The target was an XRE family transcriptional regulator from Bacilli, possibly a single domain of it: MLRITLAAARVNVGMKQEEAAEALSAILGEKVTRQKVAYYEQHPDDTPIKFANAFSKIYNISRDNIFFNCESTLSYTIKNRREVS

The starting binder was a 125-residue nanobody (VHH): QVQLVESGGGSVQAGGSLRLSCAASGQISYAGVFGWFRQAPGKEREGVAALAQILGSTYYADSVKGRFTVSLDNAKNTVYLQMNSLKPEDTALYYCAAKHFSRSGFLEPEKYKYWGQGTQVTVSA

Computed backbone of the complex, before any changes:
């Protein structure tokens, strides 16, 4: 499975961090700053699930194809159950 | 990154209808805004209609409200402009354009990054 960074996903669709922040704000219904986008690009393992889903939507790429630096903690239990099965 | 190709232009009598298509290709953001613009000879390019997918919203110039409808087929990455009740003053070169999401500037051509080549619409009296 090919995975790319959050920054690469944004660049692939030609968006600046400011533009991503505006789109995220619209989709999430809350203010998202450029600084917040930059923060998650530098610290992908701190990305909440709601932001990971929103990034996936605005960049038109599956969440599974973006590095969030260890798969989010919420996905861990579900993934381990299925892999053990 | 994004390429836009318009089609569907032509000549029609006043009162008629045309449907313009804009095929989009390349890496397209779901947050993209699509717009239709037109330019008549000797006039400035003006906004006609726009669609902000992320908001589920459409925007229209006053001169075309109730007559034109913009829509998007996500499966085909194609934006449409249905033009009904056409008037001679609708005669123009029609362009498809795209930009990244912002909360304003939907009908402002200077806010758009990607442009098609244009398709001519001629409405005779």
């Amino acid at each position: 499975m090919l995975r790319i960074t959050l920054a690469a996903a944004r660049v692939n669709v030609g968006m600046k961090q400011e533009e991503a922040a505006e789109a995220l704000s619209a989709i999430l219904g809350e203010k998202v700053t450029r600084q917040k986008v930059a923060y998650y690009e530098q610290h992908p393992d701190d990305t909440p699930i709601k932001f990971a889903n929103a990034f996936s939507k605005i960049y038109n790429i599956s969440r599974d194809n973006i590095f969030f630096n260890c798969e989010s903690t919420l996905s861990y239990t579900i993934k381990n159950r299925r892999e053990v099965s | 990154q994004v390429q836009l190709v318009e089609s569907g232009g032509g000549s029609v009598q006043a009162g008629g209808s045309l449907r313009l298509s804009c095929a989009a290709s390349g890496q397209i953001s779901y947050a993209g805004v699509f717009g239709w613009f037109r330019q008549a000879p000797g006039k400035e390019r003006e906004g006609v209609a726009a669609l902000a997918q992320i908001l589920g919203s459409t925007y229209y110039a006053d001169s075309v409200k109730g007559r034109f409808t913009v829509s998007l087929d996500n499966a085909k990455n194609t934006v449409y402009l249905q033009m009904n009740s056409l008037k001679p003053e609708d005669t123009a070169l029609y362009y498809c354009a795209a930009k990244h999401f912002s909360r304003s500037g939907f009908l402002e051509p200077e806010k758009y990054k990607y442009w098609g080549q244009g398709t001519q619409v001629t409405v005779s009296a």

Residues are numbered sequentially along each chain, without an antibody numbering scheme. All structures and binding effects are computational predictions, and none was measured experimentally.

The site comprised helical target residues in the stretches Asn12–Ile27 and Lys57–Tyr59, together with loop residues Gly14, Met15 and Asn60. Initially, the binder's CDR1 lay against target Val13, Lys57 and Ile58, and CDR2 against Ala23 and Ile27. CDR3 covered target Gly14, Met15, Glu19, Glu22, Ala23 and Ala26. Each candidate carried substitutions in the binder and was compared with the reference, the best design up to that point.

## Candidate 1

The predicted outcome of Tyr30→Trp and Ala31→Glu, both in CDR1, was a loss of target engagement. In the reference, Tyr30 rested against target Lys57 and Ala31 against target Ile58. The candidate could not be placed reliably. A larger ring or a charge beside a hydrophobic residue may have fitted poorly.

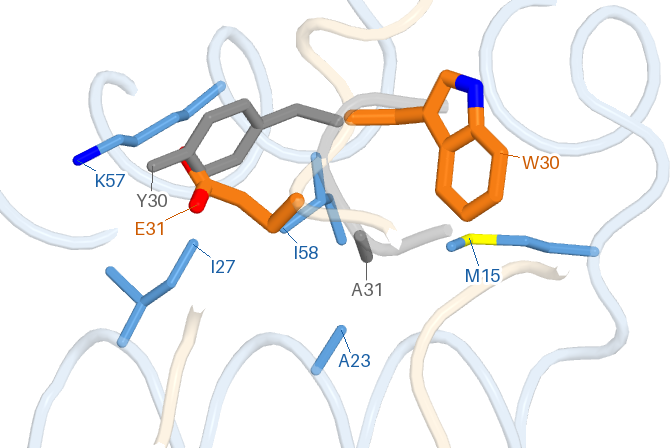
Tyr30→Trp and Ala31→Glu near target Lys57 and Ile58, with old side chains gray, new ones orange and target residues blue. The close-ups each come from a single predicted structure, whose polar contacts are dashed; some don't hold up in repeat predictions, and the text doesn't count them.

## Candidate 2

Carrying Tyr30→Trp and the CDR3 substitution Phe101→Trp, the binder was predicted to bind worse than the reference. Phe101 had lain across target Glu22, Ala23 and Ala26, where the small alanines leave room for a ring. The binding geometry became uncertain, and either indole may have been too bulky.

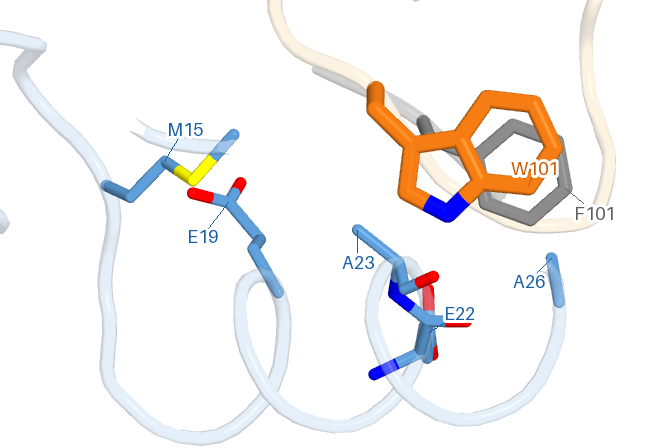
Phe101→Trp near target Glu22, Ala23 and Ala26.

## Candidate 3

Tyr30→Gln with Ser102→Leu in CDR3 probably impaired binding, according to the prediction. Ser102 had only grazed target Glu22, whereas Tyr30 had packed against target Lys57. No dependable pose emerged, possibly because glutamine lacks a ring to cover lysine's aliphatic stem.

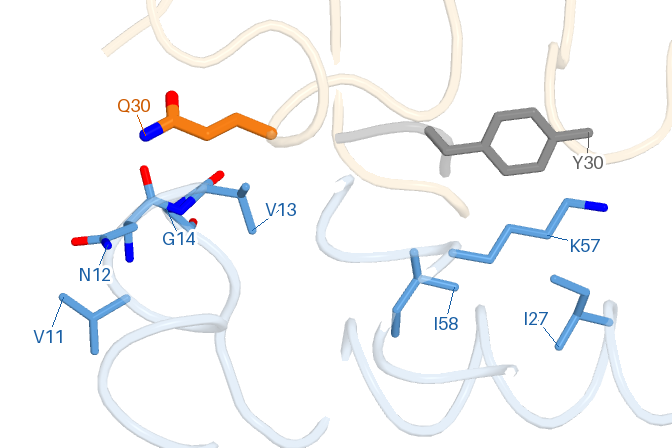
Tyr30→Gln, laid onto the earlier design's pose, near target Ile27, Lys57 and Ile58.

## Candidate 4

In modelled binding, the Gly32→Met variant was greatly improved, and it became the reference. Neither residue at this CDR1 position touched the target consistently, so direct contacts did not explain the gain. Replacing a flexible glycine may have steadied the loop.

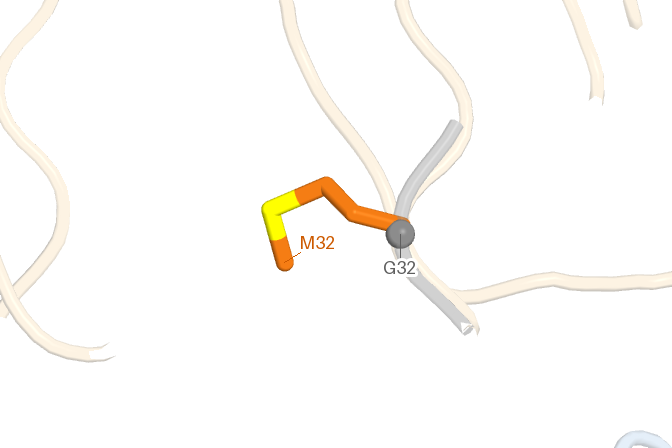
Gly32→Met, with no target residue close enough to be drawn.

## Candidate 5

For predicted binding, Tyr30→Phe with Ile54→Trp in CDR2 was strongly detrimental. In the new reference, Tyr30 packed against target Ile27 and Lys57 and shared a backbone-to-backbone hydrogen bond with target Ile58. Ile54 fitted against target Ala23, Ala26 and Ile27. The candidate had no reliable placement; crowding of that hydrophobic patch or loss of the tyrosine hydroxyl could have contributed.

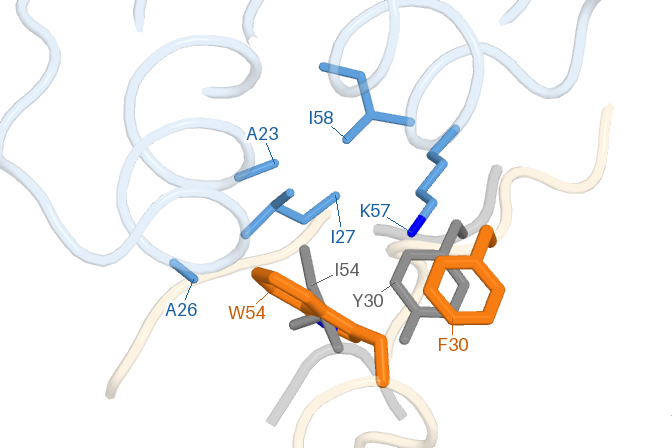
Ile54→Trp and Tyr30→Phe near target Ala23, Ala26, Ile27 and Lys57.

## Candidate 6

The form with Ile28→Val in CDR1 and Arg103→Lys in CDR3 was predicted to perform worse than the reference. Position 28 only brushed target Asn60, before and after. Arg103 had skimmed target Glu22, Ser25 and Ala26, while Lys103 hydrogen-bonded to Glu22 through its own backbone. Binder Ala31 gained packing on target Ile58, but Tyr30 lost its backbone bond there. These mixed changes offered no clear explanation.

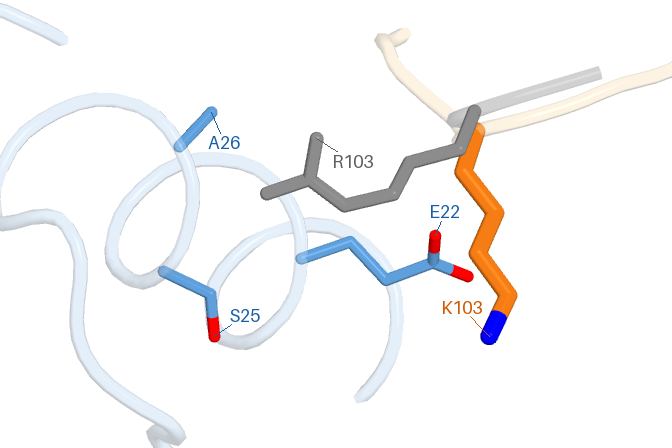
Arg103→Lys near target Glu22, Ser25 and Ala26.

## Candidate 7

The computed result of Ser29→Trp in CDR1 with Ser102→Arg was poorer engagement. Trp29 kept serine's contact with target Val13 but lost its hydrogen bond to the target Ile58 backbone. Arg102 reached target Glu19 and formed a salt bridge with target Glu22. Binder Tyr30 again lost its backbone bond, and binder Gln27 left target Asn12. The new charge pair apparently did not offset the disturbance to CDR1.

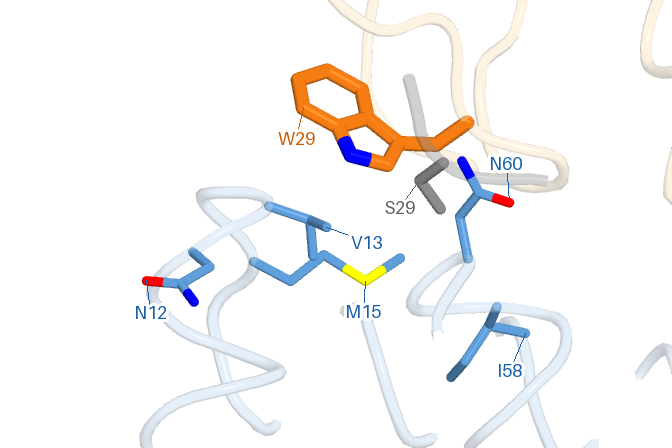
Ser29→Trp near target Val13, Ile58 and Asn60.

## Candidate 8

With Ile54→Val and Phe101→Thr, the binder was expected to bind far worse than the reference. Ile54 had covered target Ala23, Ala26 and Ile27, and Phe101 target Glu22 and Ala26. The complex was no longer predicted with confidence, plausibly because the smaller side chains left this helix face poorly covered.

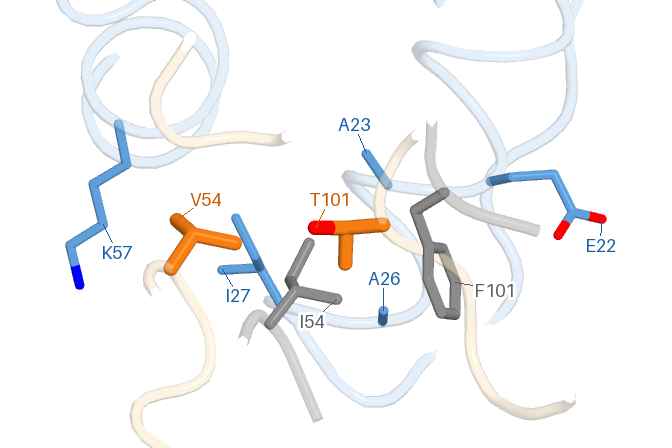
Phe101→Thr and Ile54→Val near target Glu22, Ala23, Ala26 and Ile27.

## Candidate 9

His100→Trp and Ser104→Thr, both in CDR3, probably improved binding in the model, and both were carried forward. His100 had hydrogen-bonded to the backbone of target Val13 and Gly14 and packed against Gly14, Met15 and Glu19. Trp100 retained that packing and the Gly14 bond, and exchanged the Val13 bond for packing. Position 104 made no lasting contact in either form.

Binder Ala31 gained contact with target Ile58, while the Gln27–Asn12, Ser29–Val13 and Tyr30–Ile58 binder–target interactions disappeared. The broader indole was a plausible source of the gain, but was not tested alone.

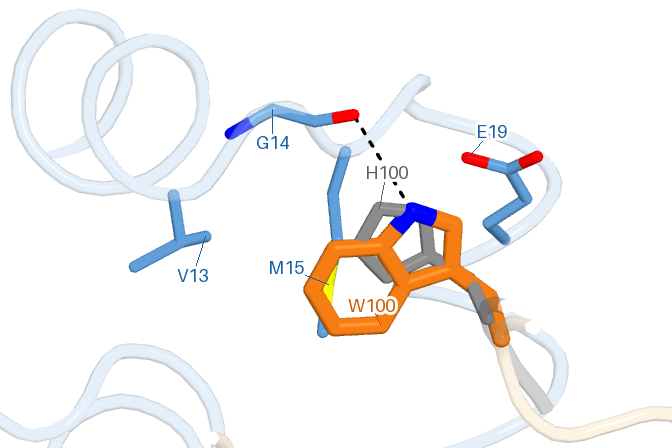
His100→Trp near target Val13, Gly14, Met15 and Glu19.

## Candidate 10

Predicted binding of the variant with Phe101→Arg and Arg103→Ile was severely impaired. Phe101 had packed against target Glu22 and Ala26, whereas Arg103 had been peripheral. No trustworthy pose remained, and removal of the closely packed ring seemed the likelier cause.

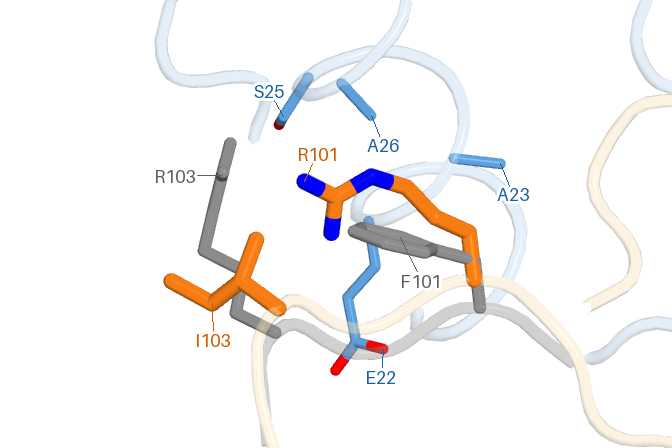
Phe101→Arg and Arg103→Ile near target Glu22, Ser25 and Ala26.

## Candidate 11

As far as modelled binding went, Ser29→Ile with the reversion Trp100→His was detrimental. Ile29 packed against target Val13, Met15 and Asn60 but had no hydroxyl to bond with the Ile58 backbone. His100 bonded to the backbone of target Val13 instead of Gly14, and lost packing on Val13 and Glu19. New contacts from binder Ala31, Phe101 and Arg103 apparently failed to compensate.

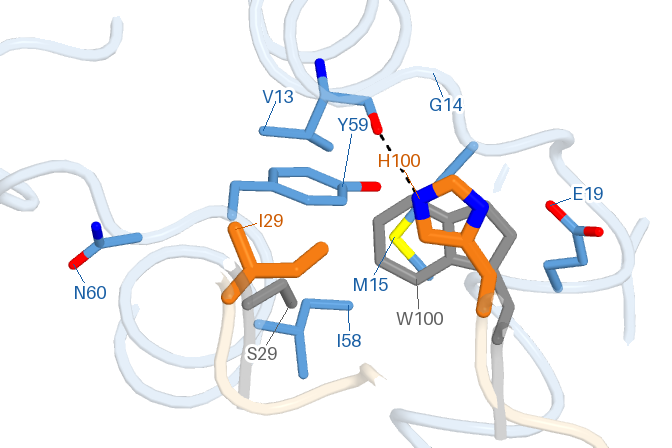
Trp100→His and Ser29→Ile near target Val13, Gly14, Glu19 and Ile58.

## Candidate 12

Against the target, the form with Ile54→Trp and Phe101→His was computed to perform far worse than the reference. Both original residues had met at target Ala26, and the candidate's placement was unresolved. An oversized side chain beside a more polar ring may have suited this nonpolar surface poorly.

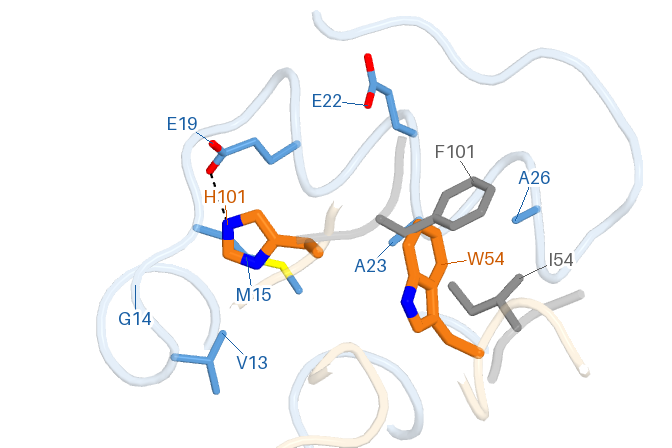
Phe101→His and Ile54→Trp near target Glu22, Ala23 and Ala26.

## Candidate 13

The predicted effect of Tyr30→Gly and Phe101→Ile on engagement was a loss. Gly30 gave up tyrosine's packing on target Ile27 and Lys57, and Ile101 touched target Ala23 instead of Glu22 and Ala26. Binder Ile54 shifted from target Ala23 and Ala26 toward Lys57 and Ile58, while binder Ser29 regained target Val13. The rearrangement suggested that the rings had helped position the loops.

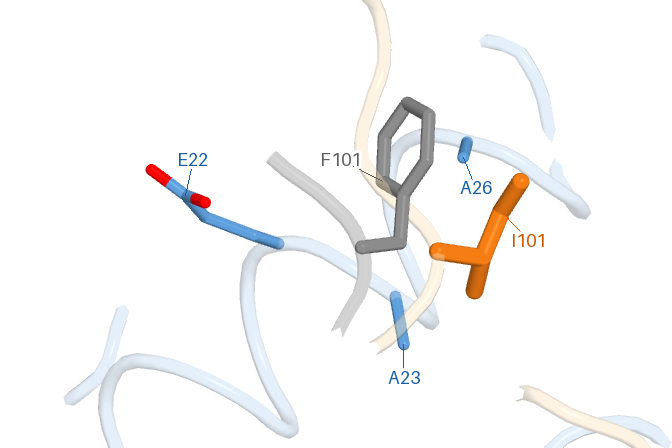
Phe101→Ile near target Glu22, Ala23 and Ala26.

## Candidate 14

Carrying only Phe101→Arg, the binder was predicted to bind far worse than the reference. No credible pose replaced the one in which the ring lay on target Glu22 and Ala26. This substitution was therefore sufficient for a large loss, suggesting that nonpolar packing mattered more here than a charge complementary to Glu22.

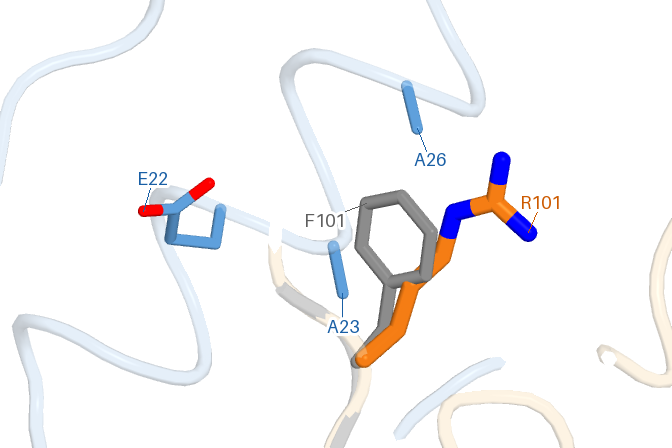
Phe101→Arg, laid onto the earlier design's pose, near target Glu22, Ala23 and Ala26.

## Candidate 15

Tyr30→Lys alone probably weakened binding, as modelled. Lys30 lost the contact with target Ile27 and scarcely reached target Lys57, although binder Lys113 gained a hydrogen bond to the target Gly14 backbone. Lost ring packing, perhaps compounded by repulsion between the lysines at 30 and 57, could account for the decline.

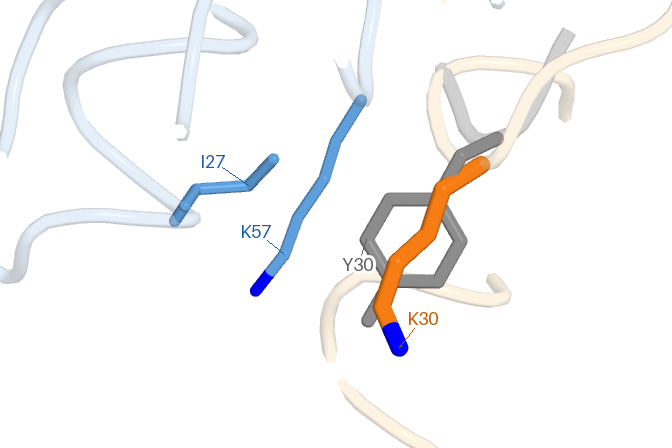
Tyr30→Lys near target Ile27 and Lys57.

## Candidate 16

In computed binding, the variant with Ser29→Thr and Phe106→Tyr in CDR3 was improved, and it became the reference. Thr29 preserved the hydrogen bond to the target Ile58 backbone and added packing against target Val13, Ile58, Tyr59 and Asn60. Position 106 had no stable contact in either form. Binder Gln27 gained contact with target Val13, Phe101 with target Ala23, and Lys113 with the target Gly14 backbone. Threonine's methyl group plausibly filled space beside the retained hydroxyl, although its effect was not isolated.

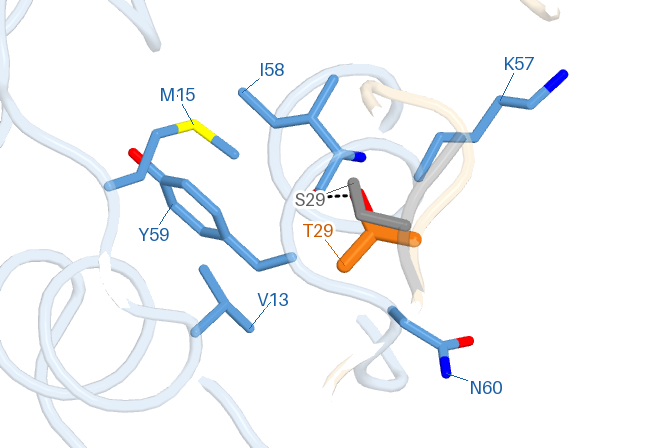
Ser29→Thr near target Val13, Ile58, Tyr59 and Asn60.

## Candidate 17

For expected binding, Ala31→Leu with Phe101→Trp was highly detrimental. Ala31 had sat against target Ile58, and Phe101 against target Glu22, Ala23 and Ala26. The enlarged variant could not be positioned with confidence, perhaps because either site lacked spare room.

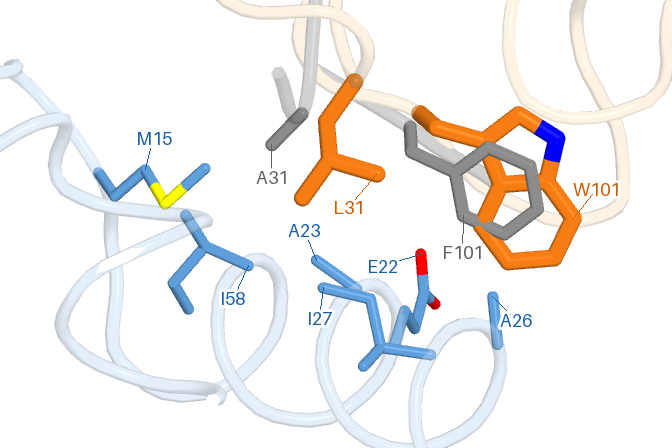
Phe101→Trp and Ala31→Leu near target Glu22, Ala23, Ala26 and Ile58.

## Final design and target preferences

Candidate 16 was the best design overall, combining Ser29→Thr, Gly32→Met, His100→Trp, Ser104→Thr and Phe106→Tyr. It had a confidently modelled interface and was predicted to bind far better than the starting nanobody.

Its sequence was: QVQLVESGGGSVQAGGSLRLSCAASGQITYAMVFGWFRQAPGKEREGVAALAQILGSTYYADSVKGRFTVSLDNAKNTVYLQMNSLKPEDTALYYCAAKWFSRTGYLEPEKYKYWGQGTQVTVSA

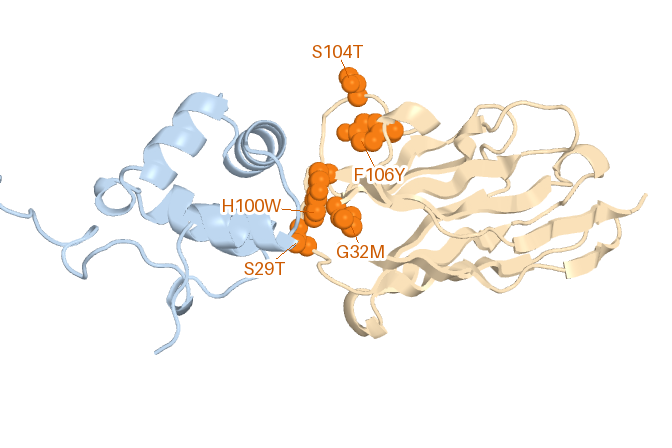
The final complex, with the target pale blue, the binder pale orange and side chains differing from the start as orange spheres.

The predictions favored closely fitted nonpolar packing, supported by hydrogen bonds to the target's backbone. In CDR1, they favored a small hydroxyl-bearing residue at 29, preferably threonine, bonding to target Ile58. They also favored tyrosine at 30 against target Ile27 and Lys57, alanine at 31, and methionine over glycine at the non-contacting position 32. The helix face around target Ala23 and Ala26 was best covered by the binder's Ile54 and Phe101. Tryptophan at 100 was favored against target Val13, Met15 and Glu19, with a hydrogen bond to Gly14.

The predictions argued against bulky residues lacking a hydroxyl at 29, enlarging Ala31, resizing Ile54, or replacing Tyr30 or Phe101. Most of this evidence came from paired substitutions, but lysine at 30 and arginine at 101 were each unfavorable on their own.